# Side-chain substitutions in a nanobody designed against a Cellvibrionales integrase

The target is an integrase from Cellvibrionales.

Target sequence, possibly a single domain of the protein: MPTDSRTKSKKAYLVSLRHKLKKHLQLQSASANQVDRRWLNGFMAAGFHSGLISLSELKLEYMKAYRNAYGERMTEA

Starting nanobody, numbered sequentially rather than by an antibody scheme: QVQLQESGGGLVQAGGSLRLSCAASGSIFGGDFMGWYRQAPGKQREFVAISWGGNTLYAGSVKGRFTISRDNAKNTVYLQMNSLEPEDTAVYYCNVFTSRGEYWGQGTQVTVSA

Predicted structure:
């Protein structure tokens, strides 16, 4: 099993994940785009179960994207 | 700071069901991760289920049998465990992961008898 192929697949996955996260989290409300959220959920689950991303990596990517999108609002009620 | 209190563990026969609850004190937002891990005797702690931002994710061994749910107004996460097997016997820990830290409950024992 060549490591170059898996590394390229992981890079492509992360690029897509970051774009999808940015798009989804640009909205002012977490519920504003339920259809997009369903696609995002499926994409994240597929990456995790296929071994392209670990749970720790997924948490960090999501929290980073969330902070970039919401910043100070992340701490409001 | 976040403090976590689990409840709902116990002894159940194989094929049975239990519902675990974990109430968090402190500031938890819908985008923060709330989930469940478990540790059987002599084994490493393992991921069970996690919920964040309207998303859920399950370990393969529990998918289809366990359901995580969350009540953000009560800062509470639940784990509905159906079709329990002896291999599910473990201490179940509530976990919260935020940008400011990671927090663990004290654990609740689940014992599944044959």
């Amino acid at each position: 099993m060549p490591t170059d192929s898996r590394t390229k697949s992981k890079k492509a996955y992360l690029v897509s994940l970051r774009h999808k996260l940015k798009k989804h989290l640009q909205l002012q409300s977490a519920s504003a785009n339920q259809v997009d959220r369903r696609w995002l959920n499926g994409f994240m689950a597929a990456g995790f179960h296929s071994g392209l991303i670990s749970l720790s990596e997924l948490k960090l990517e999501y929290m980073k994207a969330y902070r970039n999108a919401y910043g100070e609002r992340m701490t409001e009620a | 700071q976040v403090q976590l209190q689990e409840s709902g563990g116990g002894l159940v026969q194989a094929g049975g069901s239990l519902r675990l609850s974990c109430a968090a004190s402190g500031s938890i937002f819908g985008g923060d991760f709330m989930g469940w891990y478990r540790q059987a005797p002599g084994k490493q702690r393992e991921f069970v289920a996690i919920s964040w931002g309207g998303n859920t994710l399950y370990a393969g061994s529990v998918k289809g049998r366990f359901t995580i749910s969350r009540d953000n107004a009560k800062n509470t996460v639940y784990l509905q465990m159906n079709s329990l097997e002896p291999e599910d016997t473990a201490v179940y820990y509530c976990n919260v992961f935020t940008s400011r830290g990671e927090y663990w409950g004290q654990g609740t024992q689940v014992t599944v008898s044959a």

All structures and effects on binding described here come from computation, and none has been measured.

## 1. Leu57Ile

Leu57Ile, in CDR2 of the starting nanobody, is predicted to diminish binding. The original leucine rests against Ala45 and Phe48 on a target helix. Isoleucine is similarly hydrophobic but branches closer to the backbone, which may suit this surface less well. The variant cannot be placed reliably on the target, however, so its contacts are unknown and the explanation is tentative. Leu57 stays.

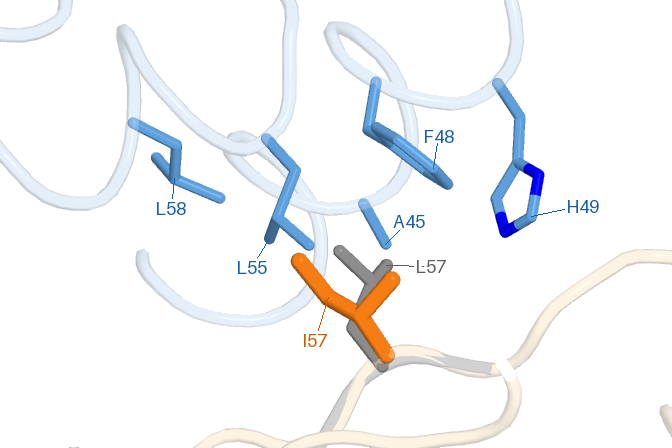
Leu57Ile overlaid on the earlier design's pose, with the old side chain in gray, the new one in orange, and target residues including Ala45 and Phe48 in blue. In every panel, a dashed line is a polar contact in that particular model; the discussion ignores those that don't recur across predictions.

## 2. Asn95Asp

The CDR3 substitution Asn95Asp leaves predicted binding about the same. Asparagine only grazes target Lys59, whereas the negatively charged aspartate forms a salt bridge with it. The cost of stripping water from the charged groups may cancel their attraction. The starting nanobody remains the best design so far.

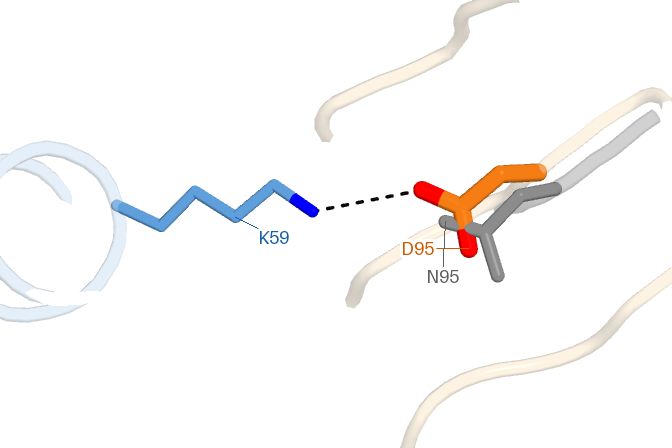
Asn95Asp beside target Lys59.

## 3. Trp52Phe

Trp52Phe, in CDR2, brings a large predicted gain. Phenylalanine lies against target Met44, Leu58 and Tyr62, just as tryptophan does, and elsewhere binder Tyr58 gains a backbone hydrogen bond to target His49. The smaller ring plausibly fits this hydrophobic patch more comfortably and lets the neighbouring backbone settle against the target. This variant becomes the best design so far.

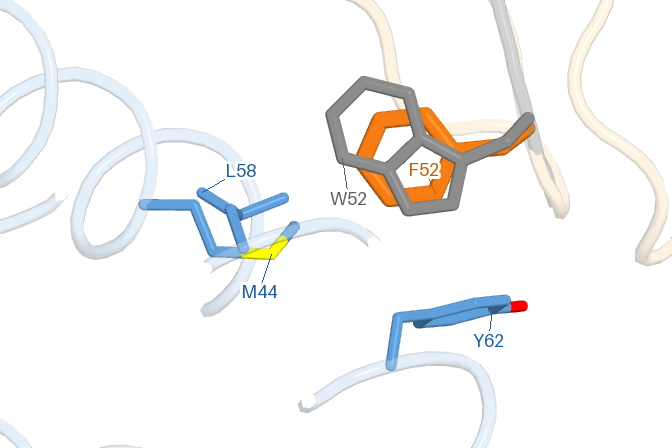
Trp52Phe with target Met44, Leu58 and Tyr62.

## 4. Ser99Gln

Adding Ser99Gln in CDR3 makes no appreciable difference in silico. Serine scarcely reaches target Met63, while the longer glutamine lies against both Met63 and Met74. A flexible, polar side chain may gain too little from these methionines to repay its lost mobility. The substitution is not adopted here.

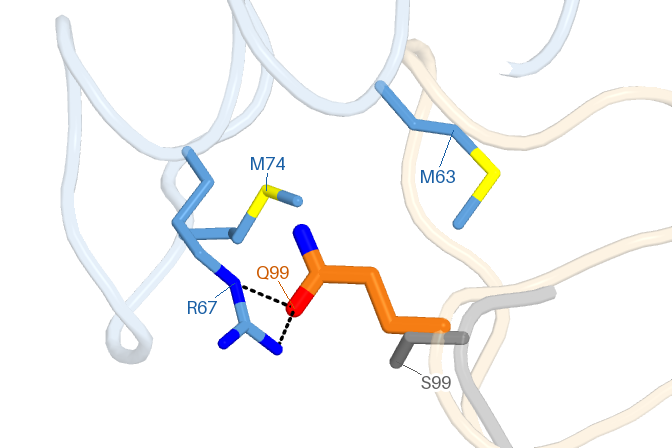
Ser99Gln near target Met63, Arg67 and Met74.

## 5. Gly53Ser

With Gly53Ser in CDR2, the modelled interface deteriorates sharply. Glycine has only marginal contact with target Arg37 and Tyr62. Serine presses against Tyr62 and hydrogen-bonds to it, but binder Phe97 loses its contact with target Met63. The loop may depend on the small size or backbone freedom of glycine, in which case a new hydrogen bond is poor compensation. Gly53 is retained.

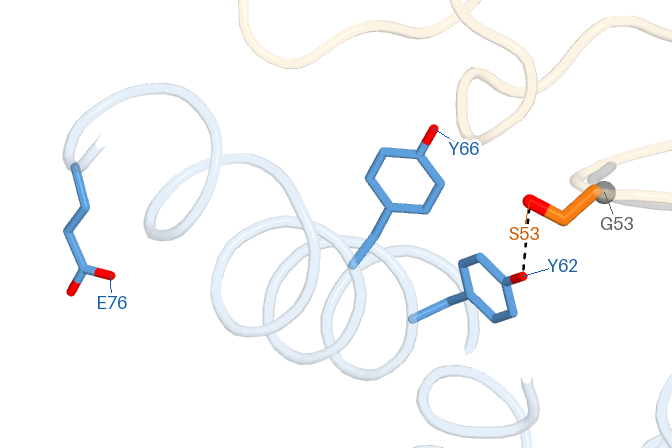
Gly53Ser with target Tyr62, Tyr66 and Glu76.

## 6. Leu57Asp

Leu57Asp is expected to hurt binding severely. In the best design so far, this CDR2 leucine sits against target Ala45 and Leu58. The variant adopts a different pose, in which aspartate meets target Phe48 and Leu55 and hydrogen-bonds to the backbone of the latter. A carboxylate is costly to bury among nonpolar groups, which could explain both the rearrangement and the loss. The substitution is discarded.

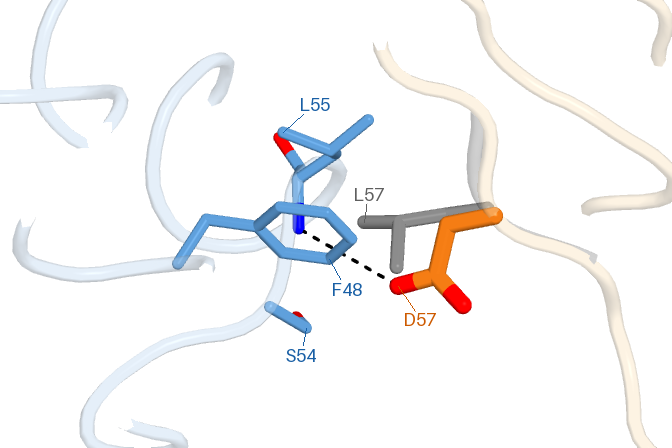
Leu57Asp with target Phe48, Ser54 and Leu55, the old binder overlaid on the new pose.

## 7. Phe52Ile

Phe52Ile underperforms the best design so far by a wide margin in silico. The CDR2 phenylalanine spans target Met44, Leu58 and Tyr62, but isoleucine keeps only the contact with Tyr62. Hydrophobicity alone therefore seems insufficient, since a short, branched side chain cannot cover the area that a flat ring does. Phe52 is kept.

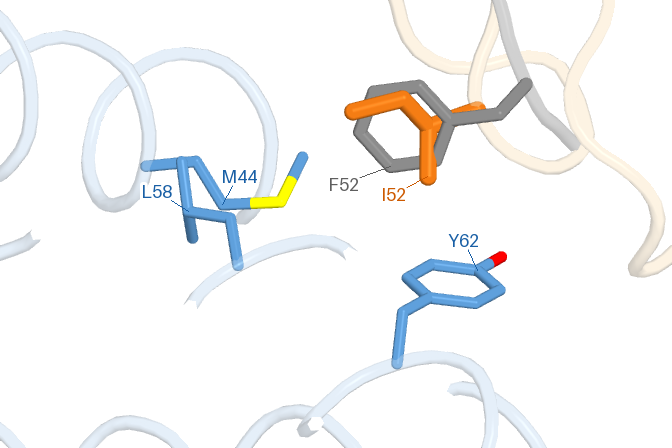
Phe52Ile beside target Met44, Leu58 and Tyr62.

## 8. Phe33Gly

Phe33Gly, in CDR1, is predicted to be roughly neutral. The phenylalanine ring lies across target Lys59, Tyr62 and Met63, whereas glycine makes no lasting contact. The pose shifts, and binder Phe52 gains contact with target Lys59 and a backbone hydrogen bond to Tyr62. Binder Asn55 also trades its packing against target Asn41 for a hydrogen bond. These adjustments may offset the missing ring. With no advantage to the change, Phe33 stays.

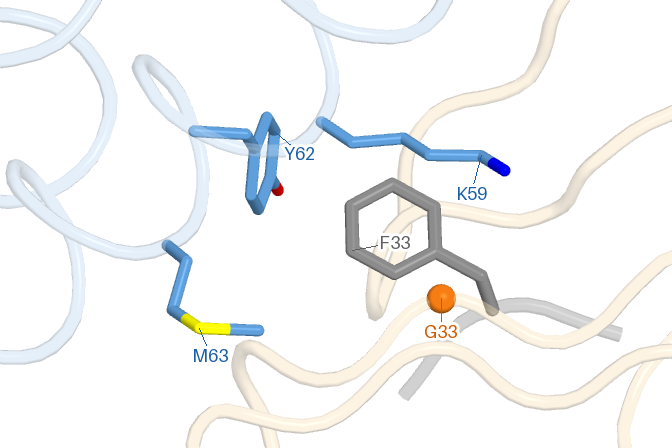
Phe33Gly with target Lys59, Tyr62 and Met63.

## 9. Gly53Trp/Ser99Ile

Gly53Trp/Ser99Ile, spanning CDR2 and CDR3, produces a large predicted loss. Both original residues touch the target only lightly. Tryptophan now leans on target His24 and Tyr62, while isoleucine meets target Tyr66 and makes a backbone hydrogen bond to Arg67. Binder Ile50 gains contact with target Leu55, and binder Glu102 forms a salt bridge with target Lys59.

Against these additions, binder Phe33 parts from target Met63, and the backbone hydrogen bond from binder Tyr58 to target His49 disappears. Variant 5 makes the replacement of Gly53 a likely cause, although the effects of the two substitutions cannot be separated. Neither is carried forward.

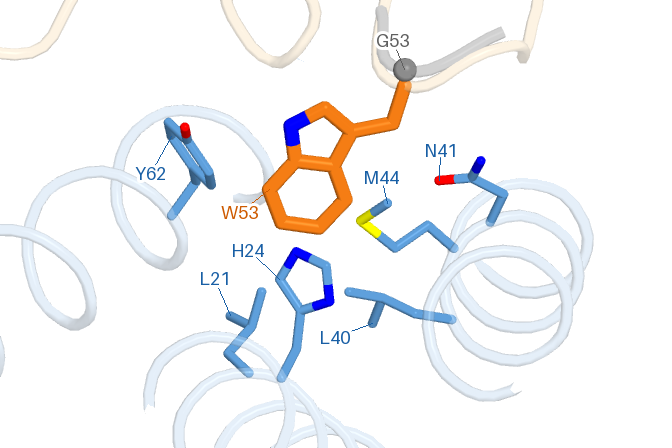
Gly53Trp among target residues including His24 and Tyr62, the old binder overlaid on the new pose.

## 10. Gly54Leu

Gly54Leu, in CDR2, is predicted to diminish binding greatly. Glycine skims target Arg37 and Asn41, and leucine, despite its bulk, only brushes Arg37. Meanwhile, binder Thr56 loses its backbone hydrogen bond to target Asn41. Glycine may permit a loop shape that larger residues disturb, and it remains in place.

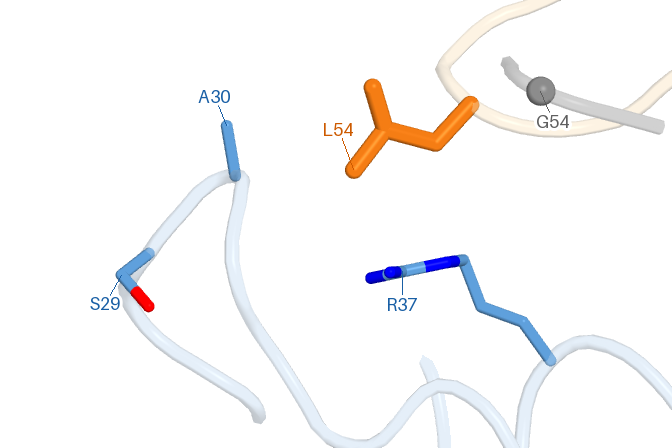
Gly54Leu near target Ser29, Ala30 and Arg37.

## 11. Phe52Tyr/Asn95Asp

The modelled interface deteriorates markedly with Phe52Tyr/Asn95Asp. In CDR2, tyrosine preserves the ring's contacts with target Met44, Leu58 and Tyr62. In CDR3, aspartate again turns a faint contact with target Lys59 into a salt bridge. Binder Glu102 also pairs with that lysine and binder Tyr37 reaches target Leu55, but the backbone hydrogen bond from binder Thr56 to target Asn41 is lost.

Because Asn95Asp alone is neutral in the starting design, suspicion falls on the tyrosine hydroxyl, which may be hard to accommodate in a hydrophobic site. Tyrosine is not tested alone, so this remains an inference. Both substitutions are dropped.

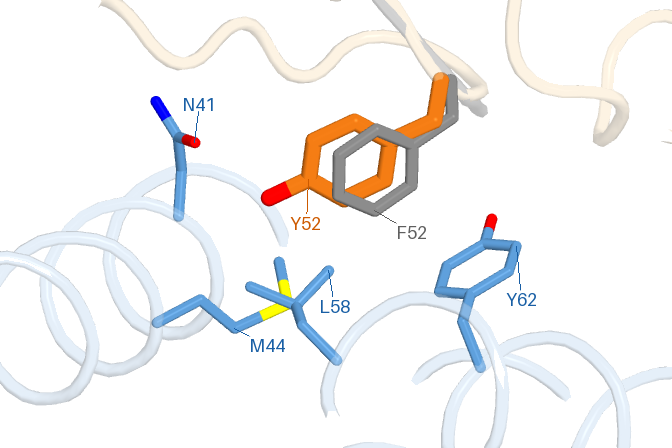
Phe52Tyr with target Asn41, Met44, Leu58 and Tyr62.

## 12. Leu57Ile

Leu57Ile, now made alongside Phe52, gives a large predicted loss. Leucine fits against target Ala45 and Leu58, whereas isoleucine makes only glancing contact with target Met44 and Leu58. The disturbance spreads: binder Phe52 separates from target Leu58, binder Phe97 from target Met63, and binder Thr56 loses its backbone hydrogen bond to target Asn41. A new salt bridge between binder Glu102 and target Lys59 does not make up the difference. Shape appears to matter here as well as hydrophobicity, and leucine is retained.

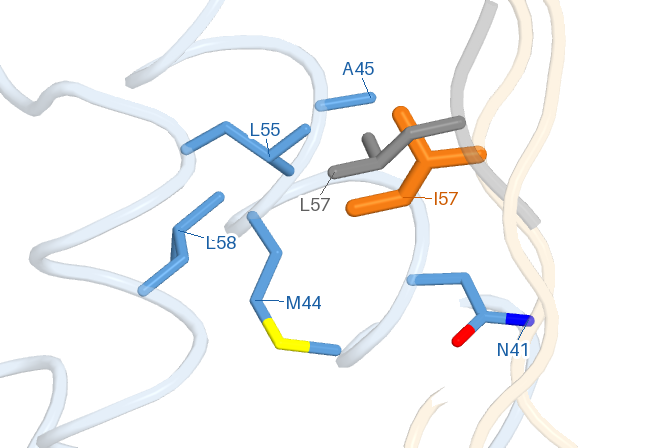
Leu57Ile among target residues including Met44, Ala45 and Leu58.

## 13. Ile50Phe

Ile50Phe, in CDR2, is expected to hurt binding substantially. Isoleucine hardly reaches target Leu55 and Lys59, while phenylalanine sits against both. Binder Tyr37 also gains contact with target Leu55, and binder Glu102 pairs with target Lys59. However, binder Phe52 loses target Leu58, suggesting that the added ring acts as a wedge and loosens more valuable packing nearby. The variant is set aside.

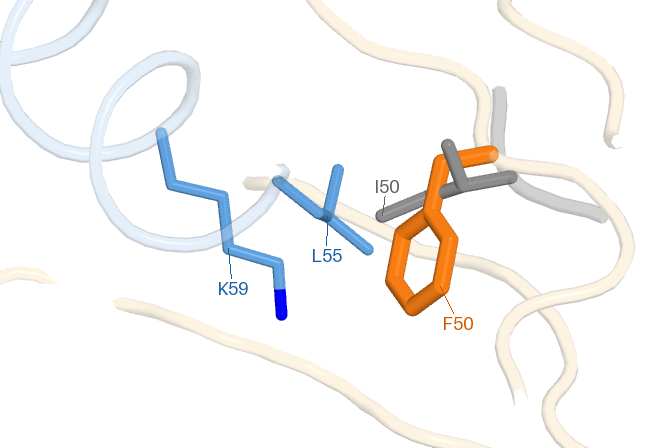
Ile50Phe beside target Leu55 and Lys59.

## 14. Phe29Leu/Gly31Tyr

The CDR1 pair Phe29Leu/Gly31Tyr strongly underperforms in silico. Leucine gives up the faint contacts of Phe29 with target Met74 and Thr75. Tyrosine settles against target Tyr66, where glycine only skirts Tyr62 and Tyr66. Binder Glu102 gains its salt bridge to target Lys59, but binder Phe97 comes away from target Met63. These contacts do not clearly explain so large a loss or show which substitution causes it. Neither is kept.

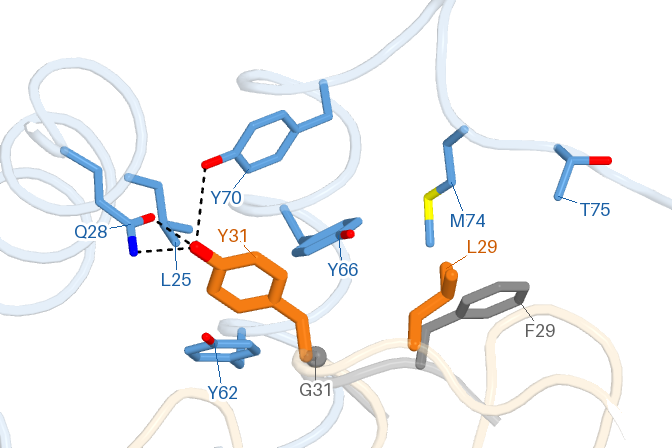
Phe29Leu/Gly31Tyr with target residues including Tyr62, Tyr66, Met74 and Thr75.

## 15. Asn55Phe/Ser99Gln

Asn55Phe/Ser99Gln is predicted to boost binding. In CDR2, asparagine contacts target Arg37, Asn41 and Met44. Phenylalanine keeps these partners and extends to His24, Leu40 and Tyr62, plausibly covering nonpolar and aromatic surface that the small amide leaves exposed. In CDR3, glutamine makes fuller contact with target Met63 than serine does.

Since Ser99Gln alone is neutral in variant 4, Phe55 is the likelier source of the gain, though a joint effect is possible. Both substitutions are carried forward in what is now the best design so far.

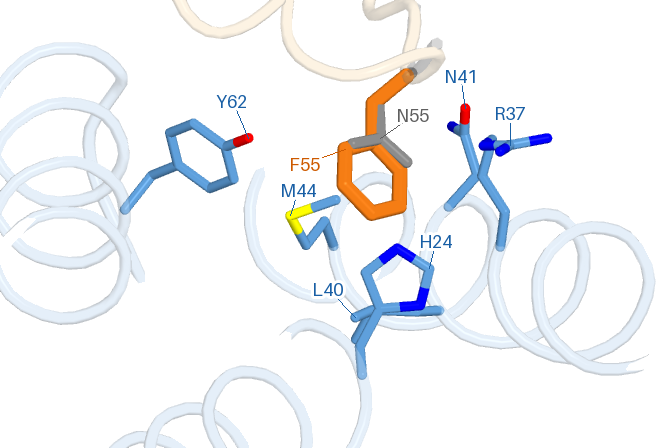
Asn55Phe with target His24, Arg37, Leu40, Asn41, Met44 and Tyr62.

## 16. Phe52Leu/Gly54Trp

A large predicted loss follows from Phe52Leu/Gly54Trp, both in CDR2. Leucine, like isoleucine before it, holds target Tyr62 but relinquishes Met44 and Leu58. Tryptophan, replacing a glycine with little contact, covers target His24, Arg37, Leu40 and Tyr62 and makes a backbone hydrogen bond to Asn41.

Binder Phe55 in turn loses target His24, Arg37 and Leu40 and picks up Leu58, so the neighbouring rings seem to compete for one site. Binder Leu57 gains target Phe48, and binder Glu102 pairs with target Lys59, without rescuing the variant. Either substitution could be responsible, and both are rejected.

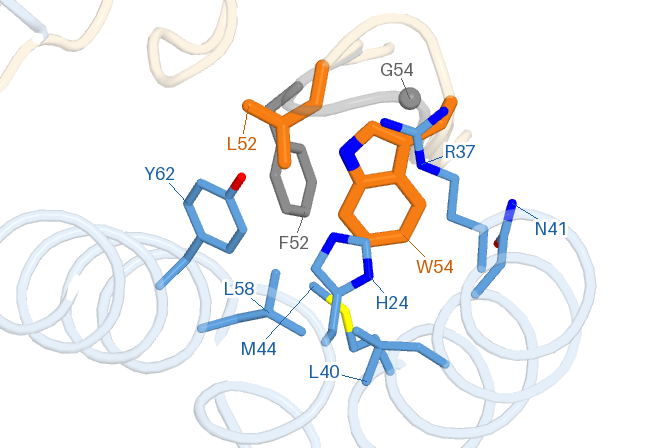
Phe52Leu/Gly54Trp with target residues including His24, Arg37, Leu40, Met44, Leu58 and Tyr62.

## 17. Phe55His

Phe55His, in CDR2, underperforms in silico. Histidine maintains contact with target Arg37, Leu40 and Met44 but loses His24, Asn41 and Tyr62. Its smaller, more polar ring apparently fills the site less well, which supports the view that phenylalanine drives the gain in variant 15. Phe55 stays.

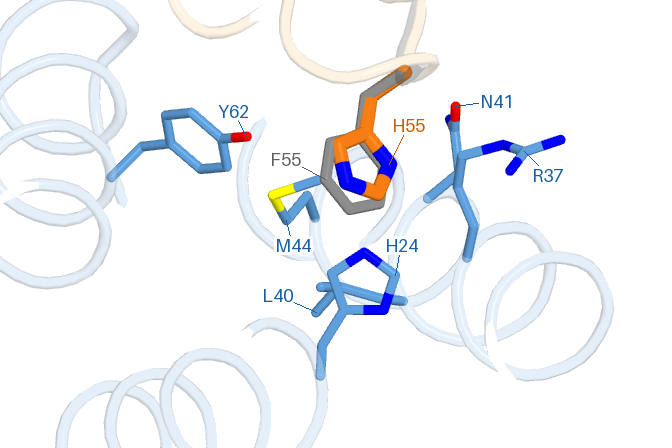
Phe55His with target His24, Arg37, Leu40, Asn41, Met44 and Tyr62.

## 18. Gly101Ala

The modelled interface is essentially unchanged by Gly101Ala in CDR3. Neither residue makes sustained contact with the target, so the added methyl group probably has little to gain or disrupt. The substitution is not adopted.

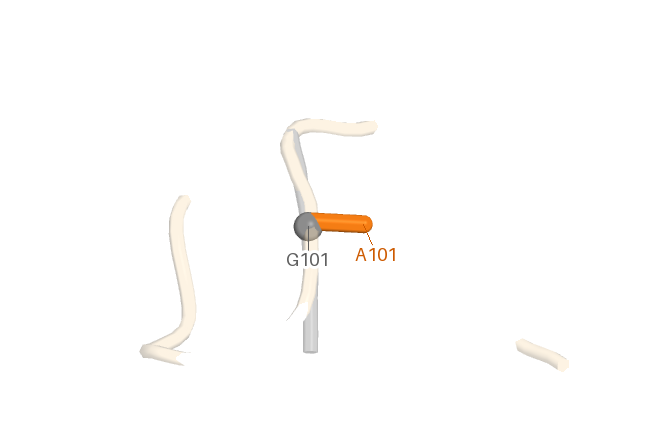
Gly101Ala, with no target residue near enough to be drawn.

## 19. Thr56Ser/Glu102Arg

Thr56Ser/Glu102Arg is expected neither to help nor to hurt appreciably. In CDR2, serine preserves the hydrogen bond to target Asn41, consistent with a bond made through the backbone. In CDR3, glutamate only just reaches target Lys59, and arginine has no persistent partner. Binder Phe29 gains contact with target Thr75. Tolerance of the charge reversal suggests that Glu102 contributes little. Neither substitution is kept.

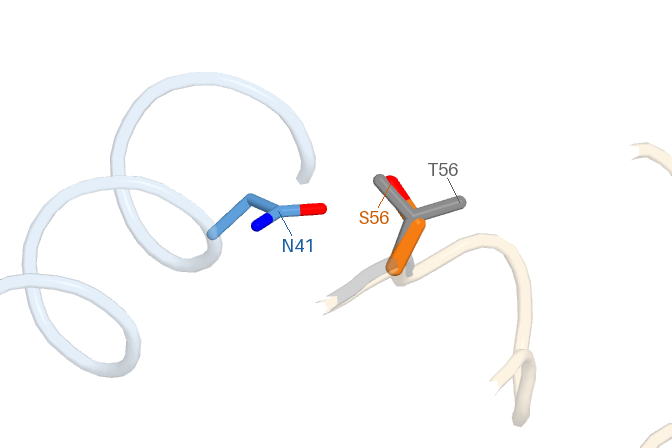
Thr56Ser beside target Asn41.

## The final design and what the target favors

The best design overall is variant 15, which carries Trp52Phe/Asn55Phe/Ser99Gln. It far outperforms the starting nanobody in silico, and its interface is predicted with confidence.

Final sequence: QVQLQESGGGLVQAGGSLRLSCAASGSIFGGDFMGWYRQAPGKQREFVAISFGGFTLYAGSVKGRFTISRDNAKNTVYLQMNSLEPEDTAVYYCNVFTQRGEYWGQGTQVTVSA

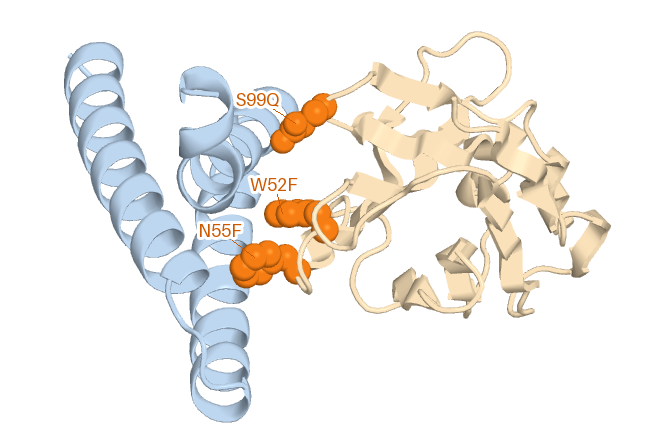
The final complex, with the target in pale blue, the binder in pale orange, and the side chains introduced by Trp52Phe/Asn55Phe/Ser99Gln as orange spheres.

The predictions favor a CDR2 that presents closely fitting hydrophobic side chains to the target helices. Binder position 52 does best with phenylalanine against target Met44, Leu58 and Tyr62. Tryptophan and isoleucine fare much worse, as do the paired variants containing tyrosine or leucine. Binder position 55 also favors phenylalanine, which reaches target His24, Leu40 and Tyr62. Binder position 57 prefers leucine to either its isomer or aspartate against target Ala45 and Leu58.

Around this core, the models favor keeping binder Gly53, Gly54 and Ile50, along with the backbone hydrogen bonds from binder Thr56 and Tyr58 to target Asn41 and His49, respectively. Binder Phe97 covers target Lys59 and Met63, and its separation from Met63 recurs in poor variants. The framework supplies a hydrogen bond from Tyr37 to target Lys59 and the ring of Phe47 against target Phe48 and Leu55, although no variant tests these positions. Binder Phe33 and Gln99 contact the target but appear less critical.

The predictions argue against added bulk at binder positions 50, 53 and 54, and against polar groups at 52, 55 and 57. No variant that adds a salt bridge to target Lys59 improves predicted binding. New contacts appear worthwhile only when they leave the existing CDR2 packing and backbone hydrogen bonds intact.